The target is a Double-GTPase 1 domain-containing protein from Pseudomonadota: MNRKSIILVGGPDSGKSNYVGRLWAALKAGKGQLKRAGMPQNIEYVESICENLLQGEFAGRTDTNTERQDFCVPLKLEQSNNPTELIVPDFTGELWRDAVKNSDIPREWLDTLESAEGALLFVRVLSPLNVQPLDWVATRGALSFIGEGNEEVELPTQVILCELLRLLQQRLSVRPGGEKPRVAVVVTAWDKLDAASQEAGPQAYLRRQFPLFAGALEDVQRVEARVYGVTIVGGDLQYDLEFQEKYQSMIMAESGSVTLERDGAWYQDADVTIPVAWAIGV

Our starting design is a 93-residue minibinder: MSKKEKKERFLEFMEKVLERVDDEDKDIIIVFLFYSFFLLFVKGIKDPSFFKSPDVKDVYGEVAKLLQEDVDIDELVDSADWKAVVNRFRRRR

Here is the predicted structure of the unmutated complex.
């Protein structure tokens, strides 16, 4: 069995677990680049995430002390006669914070990262953790975090993203044949931006909102990176009652989309498996 | 140097840099300086070659000199090319 693992990287509430549920729905439907060839071994865990999405609920905060499981599913790949299993290890968001802060990566996380075929790095549109760059008082508060060690001040989003990107460049292994490992940057909640911002594309969003991270992403040397906009459900399930009613009447596999670059322009595609397919080398 | 002294030098340096930077560029400089200090004080990364862009690498090298006890902060602020950092990260093309 050829095993291809991909690690999902991002802080709490970045959309990682909801993306896993949406990915499974797309694999079941069999209409995207990636299609399942069998059932996942941990079907009950994955189906519970999907059931929450089908009922118009988001999965709870995935970074709590709730036990998690790897997502493992056999894939049908057109380019290979060898059976392939996709493995998506589950990793708590608290470990992301510790990895960023201390450079002290638990052995299990390090082994998982070094064995991964590629990574998805999640960036949530309108993150509540975004620190205003022109707010000098907020900057002084963040500096107190560095200087005091016991202050509970969140790191600016750009700092977290730059460190995660640095870690991925440092730890992801070279692919078979000497190719650079792949990092798909997934800008989630893409549908929350206005139409003009969506048309400008997710790269332009990153340049405006996270210019330090966008510059670091453009300067990567040890990985190949691409940027995608991703809409998991196509609306606001928490606060848009009209959409919530519409979503509950829909088939989940028909909701959501990916915004990707083709020939210098941004296009929308219904196939949410595209970032994973690219990251694993398909 | 004590944690308090490091913090005070850090804040003095940042204030002086921001006095020399156009208002429209301050957001990038604030985030760059915060990330630089995070690298220096939390990660212990002093090597300017960590940054690949030559202009950013040179400016980070100047920022790292804040760890030296006898550095003149005004001279350090004036020796770095802050516009090069802004141009690298602003990226309006």
């Amino acid at each position: 069995m050829n095993r291809k693992s991909i690690i999902l990287v991002g802080g709490p509430d970045s959309g990682k677990s909801n993306y896993v549920g949406r990915l499974w729905a797309a694999l079941k439907a069999g209409k995207g680049q990636l299609k399942r060839a069998g059932m996942p071994q941990n079907i009950e865990y994955v189906e519970s995430i999907c059931e929450n999405l089908l009922q118009g609920e988001f999965a709870g905060r995935t970074d709590t002390n709730t036990e998690r499981q790897d997502f493992c599913v056999p894939l049908k790949l057109e380019q290979s006669n060898n059976p392939t299993e996709l493995i998506v290890p589950d990793f708590t968001g608290e470990l992301w914070r510790d990895a960023v802060k201390n450079s002290d990566i638990p052995r299990e996380w390090l082994d998982t990262l070094e064995s991964a075929e590629g990574a998805l790095l999640f960036v949530r549109v309108l993150s509540p953790l975004n620190v205003q760059p022109l707010d000098w008082v907020a900057t002084r508060g963040a500096l107190s975090f560095i200087g005091e060690g016991n202050e509970e001040v969140e790191l600016p989003t750009q700092v977290i993203l730059c460190e995660l990107l640095r870690l991925l460049q440092q730890r992801l292994s070279v692919r078979p044949g000497g190719e650079k490992p792949r990092v798909a940057v997934v800008v989630t909640a893409w549908d929350k931006l206005d139409a003009a911002s969506q048309e400008a594309g997710p790269q332009a969003y990153l340049r405006r909102q996270f210019p330090l991270f966008a510059g670091a992403l453009e300067d990567v040397q040890r990985v190949e990176a691409r940027v995608y906009g991703v809409t998991i459900v196509g609306g606001d399930l928490q606060y848009d009652l009209e959409f919530q009613e519409k979503y509950q009447s829909m088939i989940m596999a028909e909701s959501g989309s990916v915004t990707l670059e083709r020939d210098g322009a941004w296009y929308q595609d219904a196939d949410v498996t595209i970032p994973v397919a690219w990251a694993i080398g398909v | 140097m004590s944690k308090k002294e490091k913090k005070e030098r850090f804040l003095e340096f940042m204030e002086k840099v921001l006095e020399r930077v156009d208002d429209e560029d301050k957001d990038i400089i604030i985030v760059f300086l915060f990330y630089s200090f995070f690298l220096l004080f939390v990660k212990g990364i002093k090597d300017p070659s960590f940054f690949k862009s030559p202009d950013v690498k040179d400016v980070y090298g100047e920022v790292a000199k804040l760890l030296q006890e006898d550095v003149d902060i005004d001279e350090l602020v004036d020796s770095a090319d802050w516009k090069a950092v802004v141009n690298r990260f602003r990226r309006r093309r």

On one side of the site, the target presents Trp136, Leu143 and Ile146 to the binder's first and second helices. In the middle lie its Val159 and Glu163. On the other side, its Pro211, Leu212, Glu218 and Asp219 meet the second helix, a loop and the binder's C-terminal end. Every structure and outcome here is computed, with no experimental confirmation. Each trial mutates the baseline, meaning the best design so far.

With Leu11Ile + Phe38Tyr, predicted binding comes out stronger than for the starting design. In the first helix, Ile11 keeps leucine's contacts with the target's Arg140 and Leu143 and adds Trp136. In the second, Tyr38 still rests on the target's Leu155 and Glu163, but trades packing on Val100 and Val159 for a hydrogen bond to the Val100 backbone. Either change could be responsible, and both enter the baseline.

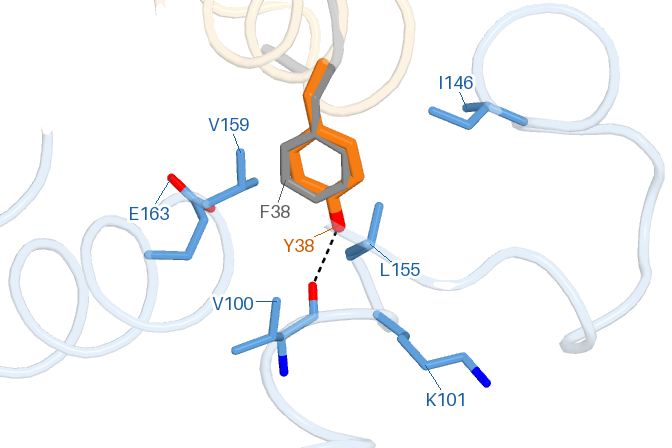
Phe38Tyr near the target's Val100, Leu155 and Glu163, with the old side chain gray, the new one orange and target residues blue. These views use one predicted model apiece and draw its polar contacts as dashes; some don't hold up in repeat predictions, and the text doesn't count them.

For Met14Lys + Val31His, the predicted verdict is much weaker binding. Lys14 leaves the target's Trp136 for Thr139, while His31 keeps Gln158 but exchanges Leu212 for Pro133. The binder's Leu18 also loses Trp136. Polar groups may be poor replacements at these greasy contacts, and the baseline stands.

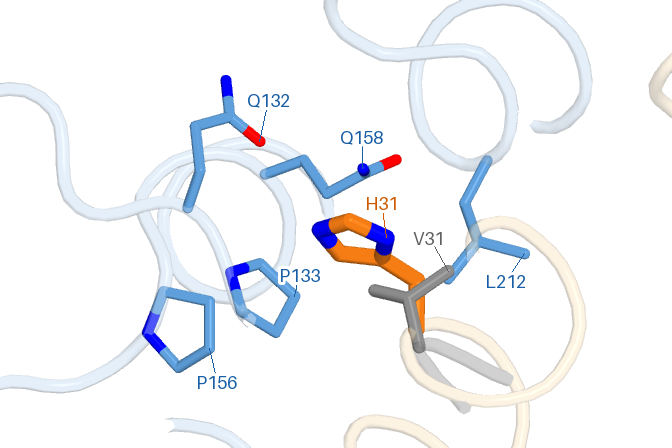
Val31His beside the target's Pro133, Gln158 and Leu212.

Built from the same baseline, Met14Trp + Ile45Ser is predicted to be a far weaker binder. Trp14 reaches more of the target, adding Thr139 and Leu143 to Trp136, but the binder's Ile30 loses Thr139. In the loop, Ser45 gives up a glancing contact with the target's Arg166. Perhaps the bulky ring crowds its neighbours; extra contacts need not mean a better fit.

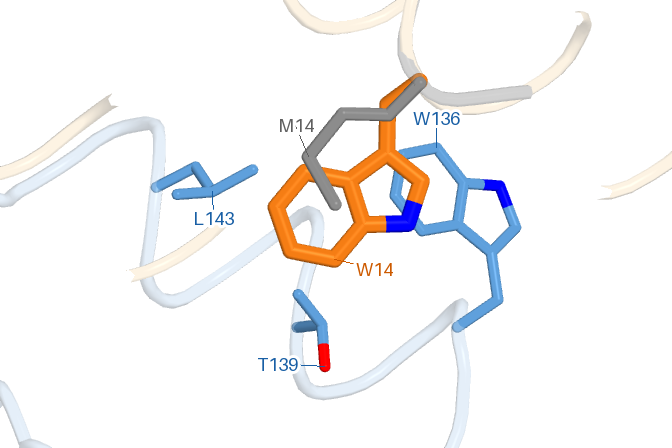
Met14Trp with the target's Trp136, Thr139 and Leu143.

Next, Phe34Thr + Lys52His is computed to be equivalent to the baseline, which we keep. Phe34 lies across the target's Ala142, Leu143, Ile146, Leu155 and Pro156, whereas threonine packs only on Thr139. Loop position 52 moves from the target's Asp219 to Gln221. The contacts don't explain why losing so much packing is tolerated.

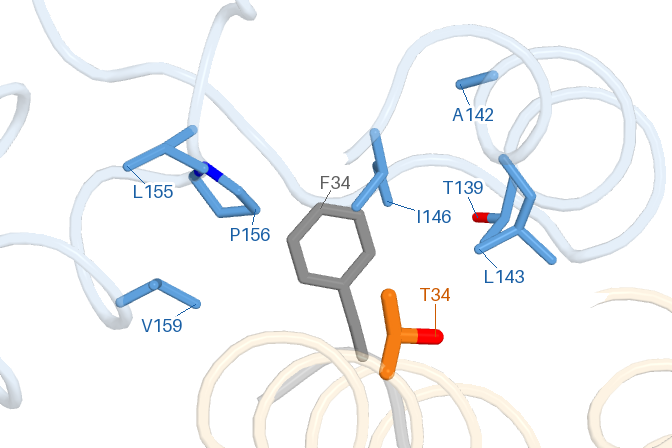
Phe34Thr among the target's Thr139, Leu143, Ile146 and Leu155.

Introduced into the baseline, Met14Arg + Arg93Glu loosens predicted binding. Like lysine, Arg14 trades the target's Trp136 for Thr139, and the binder's Leu18 and Ile30 lose their holds on those respective residues. Terminal Arg93 only grazes the target's Arg207, and glutamate makes no lasting contact, so position 14 is the likelier cause.

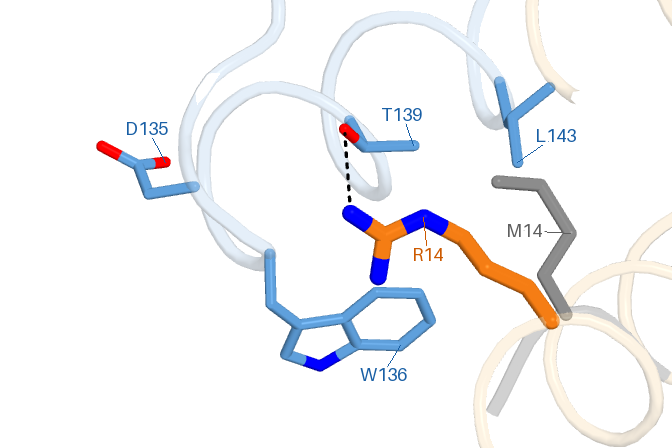
Met14Arg near the target's Trp136 and Thr139.

Val31Ala + Arg88Ala is likely neutral for binding in the model, and the baseline stays. Ala31 merely brushes the target's Gln158 and Leu212, where valine packs. In the fifth helix, Ala88 gives up salt bridges to the target's Glu218 and Asp219 and a hydrogen bond to the Gly215 backbone. Those interactions look valuable, yet seem dispensable here.

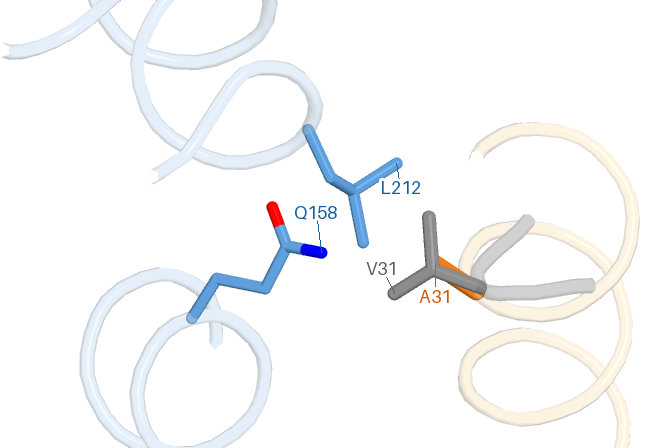
Val31Ala facing the target's Gln158 and Leu212.

With Phe37Val + Lys43Met, predicted binding comes out far weaker than for the baseline. Phe37 normally covers the target's Leu143 and Ile146, while Lys43 pairs with Glu163 and hydrogen-bonds to the Val100 backbone. Valine is much smaller and methionine has no charge, so both anchors are plausibly compromised. The variant cannot be placed reliably, leaving its contacts unknown.

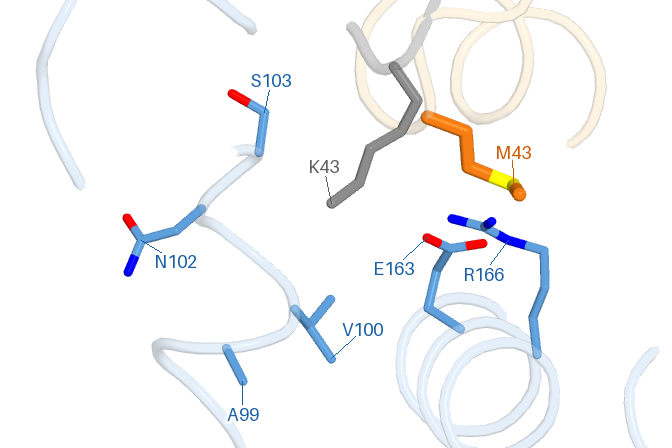
Lys43Met near the target's Val100, Glu163 and Arg166, with the variant laid onto the earlier design's pose.

The computed verdict on Met14Asn + Lys43Ala is much worse binding. Asn14 loses the target's Trp136 and finds no stable partner. Ala43 just grazes the target's Ser103, without the salt bridge or backbone hydrogen bond. The binder shifts, and its Tyr35 loses a hydrogen bond to the target's Glu163. We cannot divide the cost between the mutations.

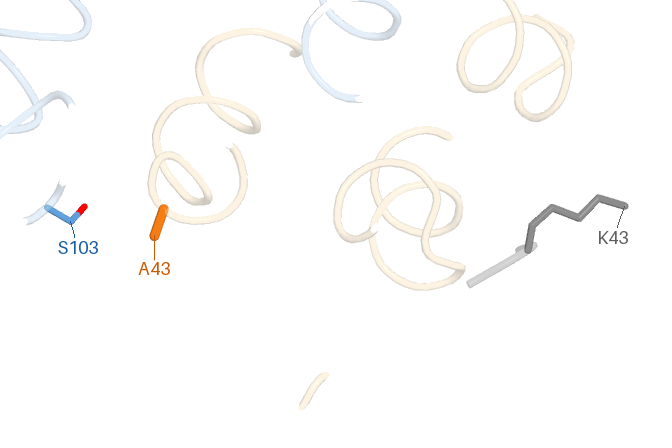
Lys43Ala beside the target's Ser103, with the old binder laid onto the new pose.

The Val31Phe + Phe37Ala variant is expected to bind far more weakly than the baseline. Phe31 adds the target's Pro133 and Pro156 to valine's contacts, while Ala37 hardly reaches Leu143 and Ile146. Uncovering that hydrophobic patch is a plausible cause. So is crowding at 31, where alanine is tolerated but both ring substitutions accompany large losses.

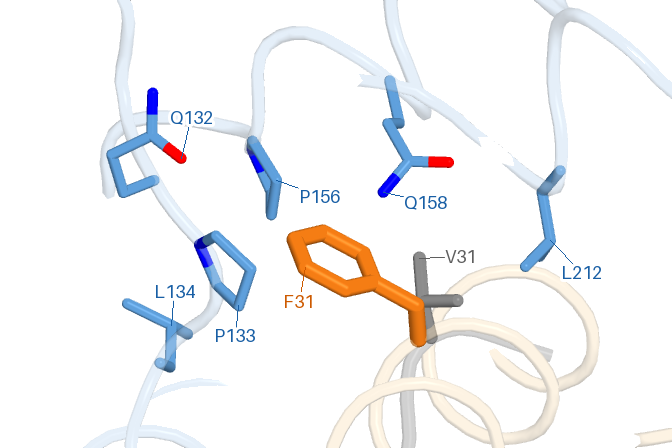
Val31Phe among the target's Pro133, Pro156, Gln158 and Leu212.

Against the baseline, Glu15Asp + Ile30Val is modelled as equivalent and is not carried forward. Asp15 retains the salt bridge to the target's Arg140 and the packing on Trp136, adding a hydrogen bond to that tryptophan. Val30 keeps the target's Thr139 but loses Trp136. Both shorten a side chain while preserving its chemistry, which may explain the tolerance.

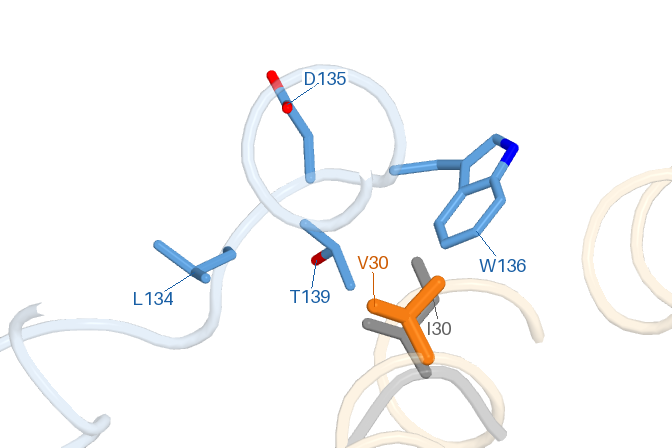
Ile30Val beside the target's Trp136 and Thr139.

Placed in the baseline, Phe89Ile + Arg93Tyr weakens predicted binding. Phe89, in the fifth helix, sits on the target's Leu212 and Gly215; isoleucine holds neither. Tyr93 gains packing on the target's Arg207, Pro211 and Gly215, while the binder's Arg88 loses its bonds to Gly215 and Glu218. A ring at the terminus apparently cannot replace the one at 89.

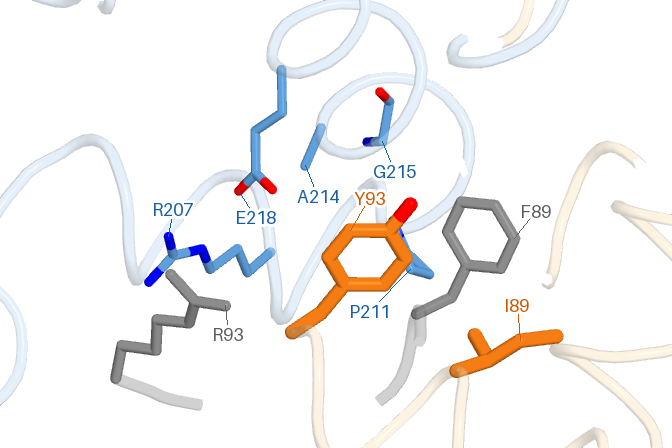
Arg93Tyr + Phe89Ile near the target's Arg207, Pro211 and Gly215, with the old binder laid onto the new pose.

Lys52Leu + Arg90Leu is predicted to benefit binding relative to the baseline. Leu52 keeps packing on the target's Asp219, adds Gln221 and hydrogen-bonds to Asp219 through its own backbone. Arg90 has no lasting target contact, but Leu90 settles on Pro211, a suitably nonpolar partner. Both mutations join the baseline.

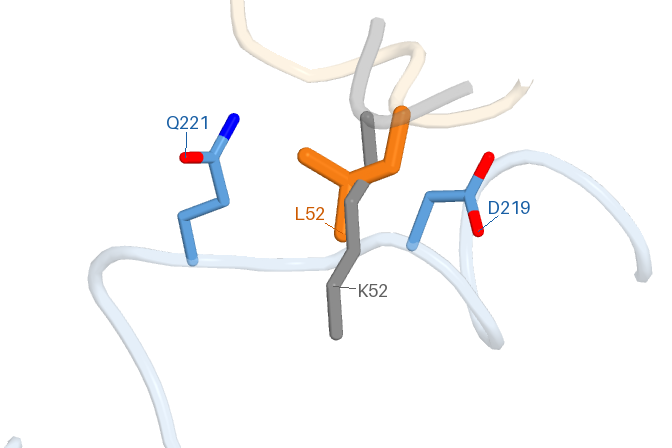
Lys52Leu beside the target's Asp219 and Gln221.

With Tyr35Ser + Ser53Arg, predicted binding falls far below the new baseline. Tyr35 spans the target's Val159, Cys162, Glu163 and Leu212 and hydrogen-bonds to Glu163; serine retains only Val159. Loop residue Arg53, replacing a marginal contact, packs on the target's Ala216 and pairs with Asp219. But the binder moves, and its Lys43 loses the Glu163 salt bridge. Tyrosine may help position the whole helix.

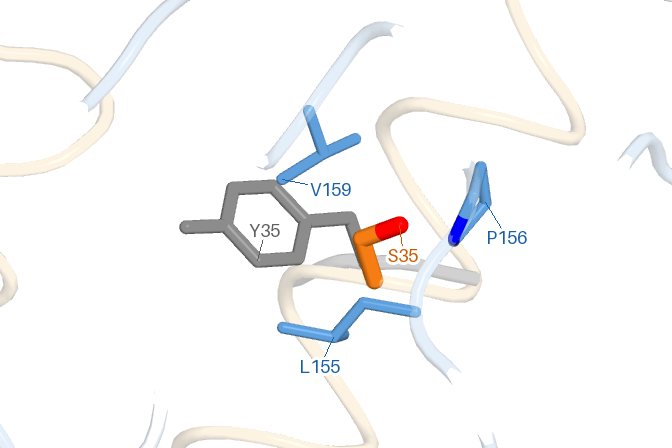
Tyr35Ser near the target's Leu155, Pro156 and Val159, with the old binder laid onto the new pose.

For Leu52Lys + Glu75Asp, the predicted verdict is steady binding, so the baseline keeps Leu52 and Glu75. The restored lysine makes the same backbone hydrogen bond and packing as leucine, against the target's Asp219 and Gln221. Neither acid at 75 engages the target. This suggests that Leu90 supplies most of the earlier gain.

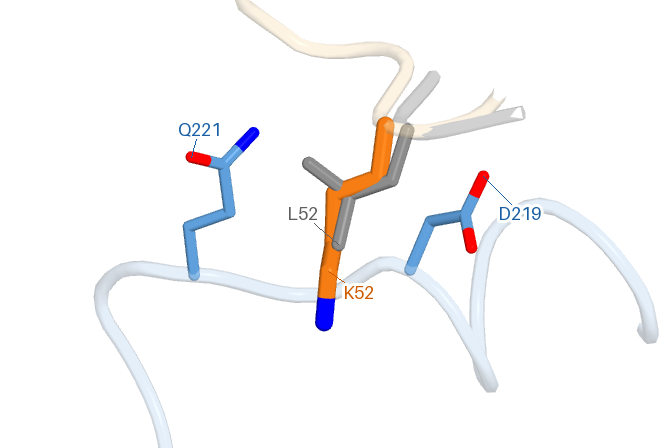
Leu52Lys with the target's Asp219 and Gln221.

Made from the baseline, Phe37Tyr + Leu39Asn is a much weaker binder in the prediction. Tyr37 keeps the target's Leu143 and adds Ile146, but the binder's Lys7 loses its hydrogen bonds to both residues' backbones. Position 39 only skims the target's Glu163 before and after, and loses a faint contact with Arg166. The hydroxyl may disturb Lys7, or asparagine may destabilize the second helix.

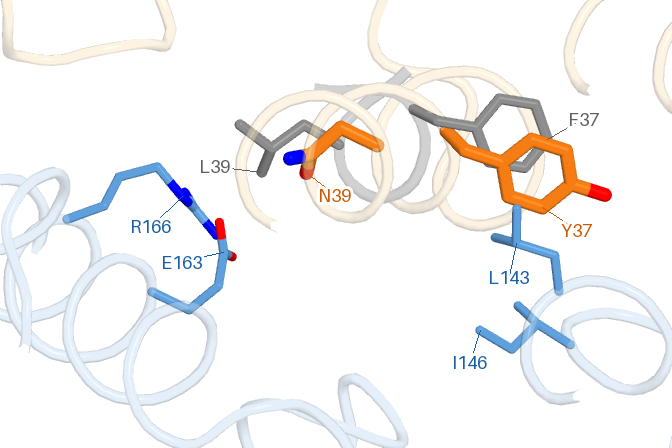
Phe37Tyr + Leu39Asn with the target's Leu143, Ile146, Glu163 and Arg166.

Ile28Ala + Tyr35Phe is computed to be far worse than the baseline. Ala28 loses the target's Pro211 and Leu212. Phe35 retains Val159, Cys162 and Leu212 on the target, but loses Glu163, having no hydroxyl to offer. The binder's Ser49 and Leu52 also lose backbone hydrogen bonds. Either the missing bulk or the missing hydroxyl could matter.

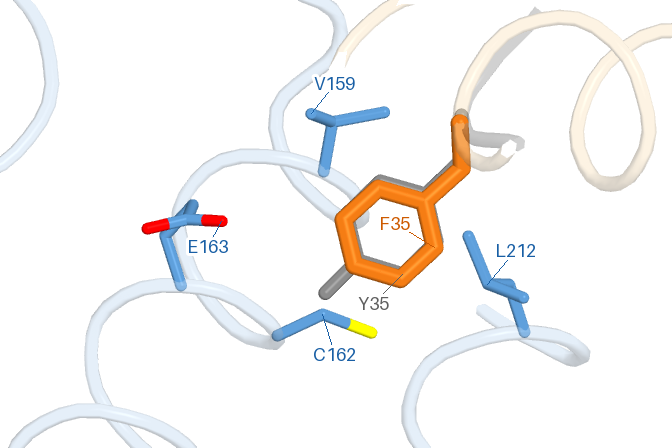
Tyr35Phe among the target's Val159, Cys162, Glu163 and Leu212.

The best design overall carries Leu11Ile + Phe38Tyr + Lys52Leu + Arg90Leu. Its interface is confidently modelled, and its predicted binding is far better than at the start: MSKKEKKERFIEFMEKVLERVDDEDKDIIIVFLFYSFYLLFVKGIKDPSFFLSPDVKDVYGEVAKLLQEDVDIDELVDSADWKAVVNRFLRRR

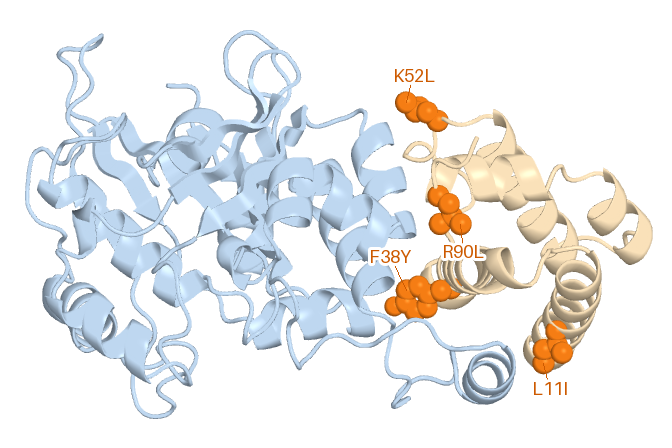
The final complex, with the target pale blue, the binder pale orange and side chains that differ from the start as orange spheres.

So what does this target want? Because the mutations come in pairs, individual preferences remain inferences. The predictions favor hydrophobic cover for the target's Trp136 and Leu143, from the binder's Ile11, Met14 and Phe37. Around the target's Glu163, they favor Tyr35, combining a ring with a hydrogen-bond donor, and a positive Lys43. Tyr38 packs alongside, although its hydrogen bond to the target's Val100 is absent from the final model. Against the target's Pro211 and Leu212, they favor nonpolar Ile28, Phe89 and Leu90.

There appears to be latitude at binder positions 34, 52 and 88, and for conservative shortening at 15 and 30. The predictions argue against polar or bulky replacements at 14, rings at 31, and giving up Tyr35, Phe37 or Lys43, even when the variant gains contacts elsewhere.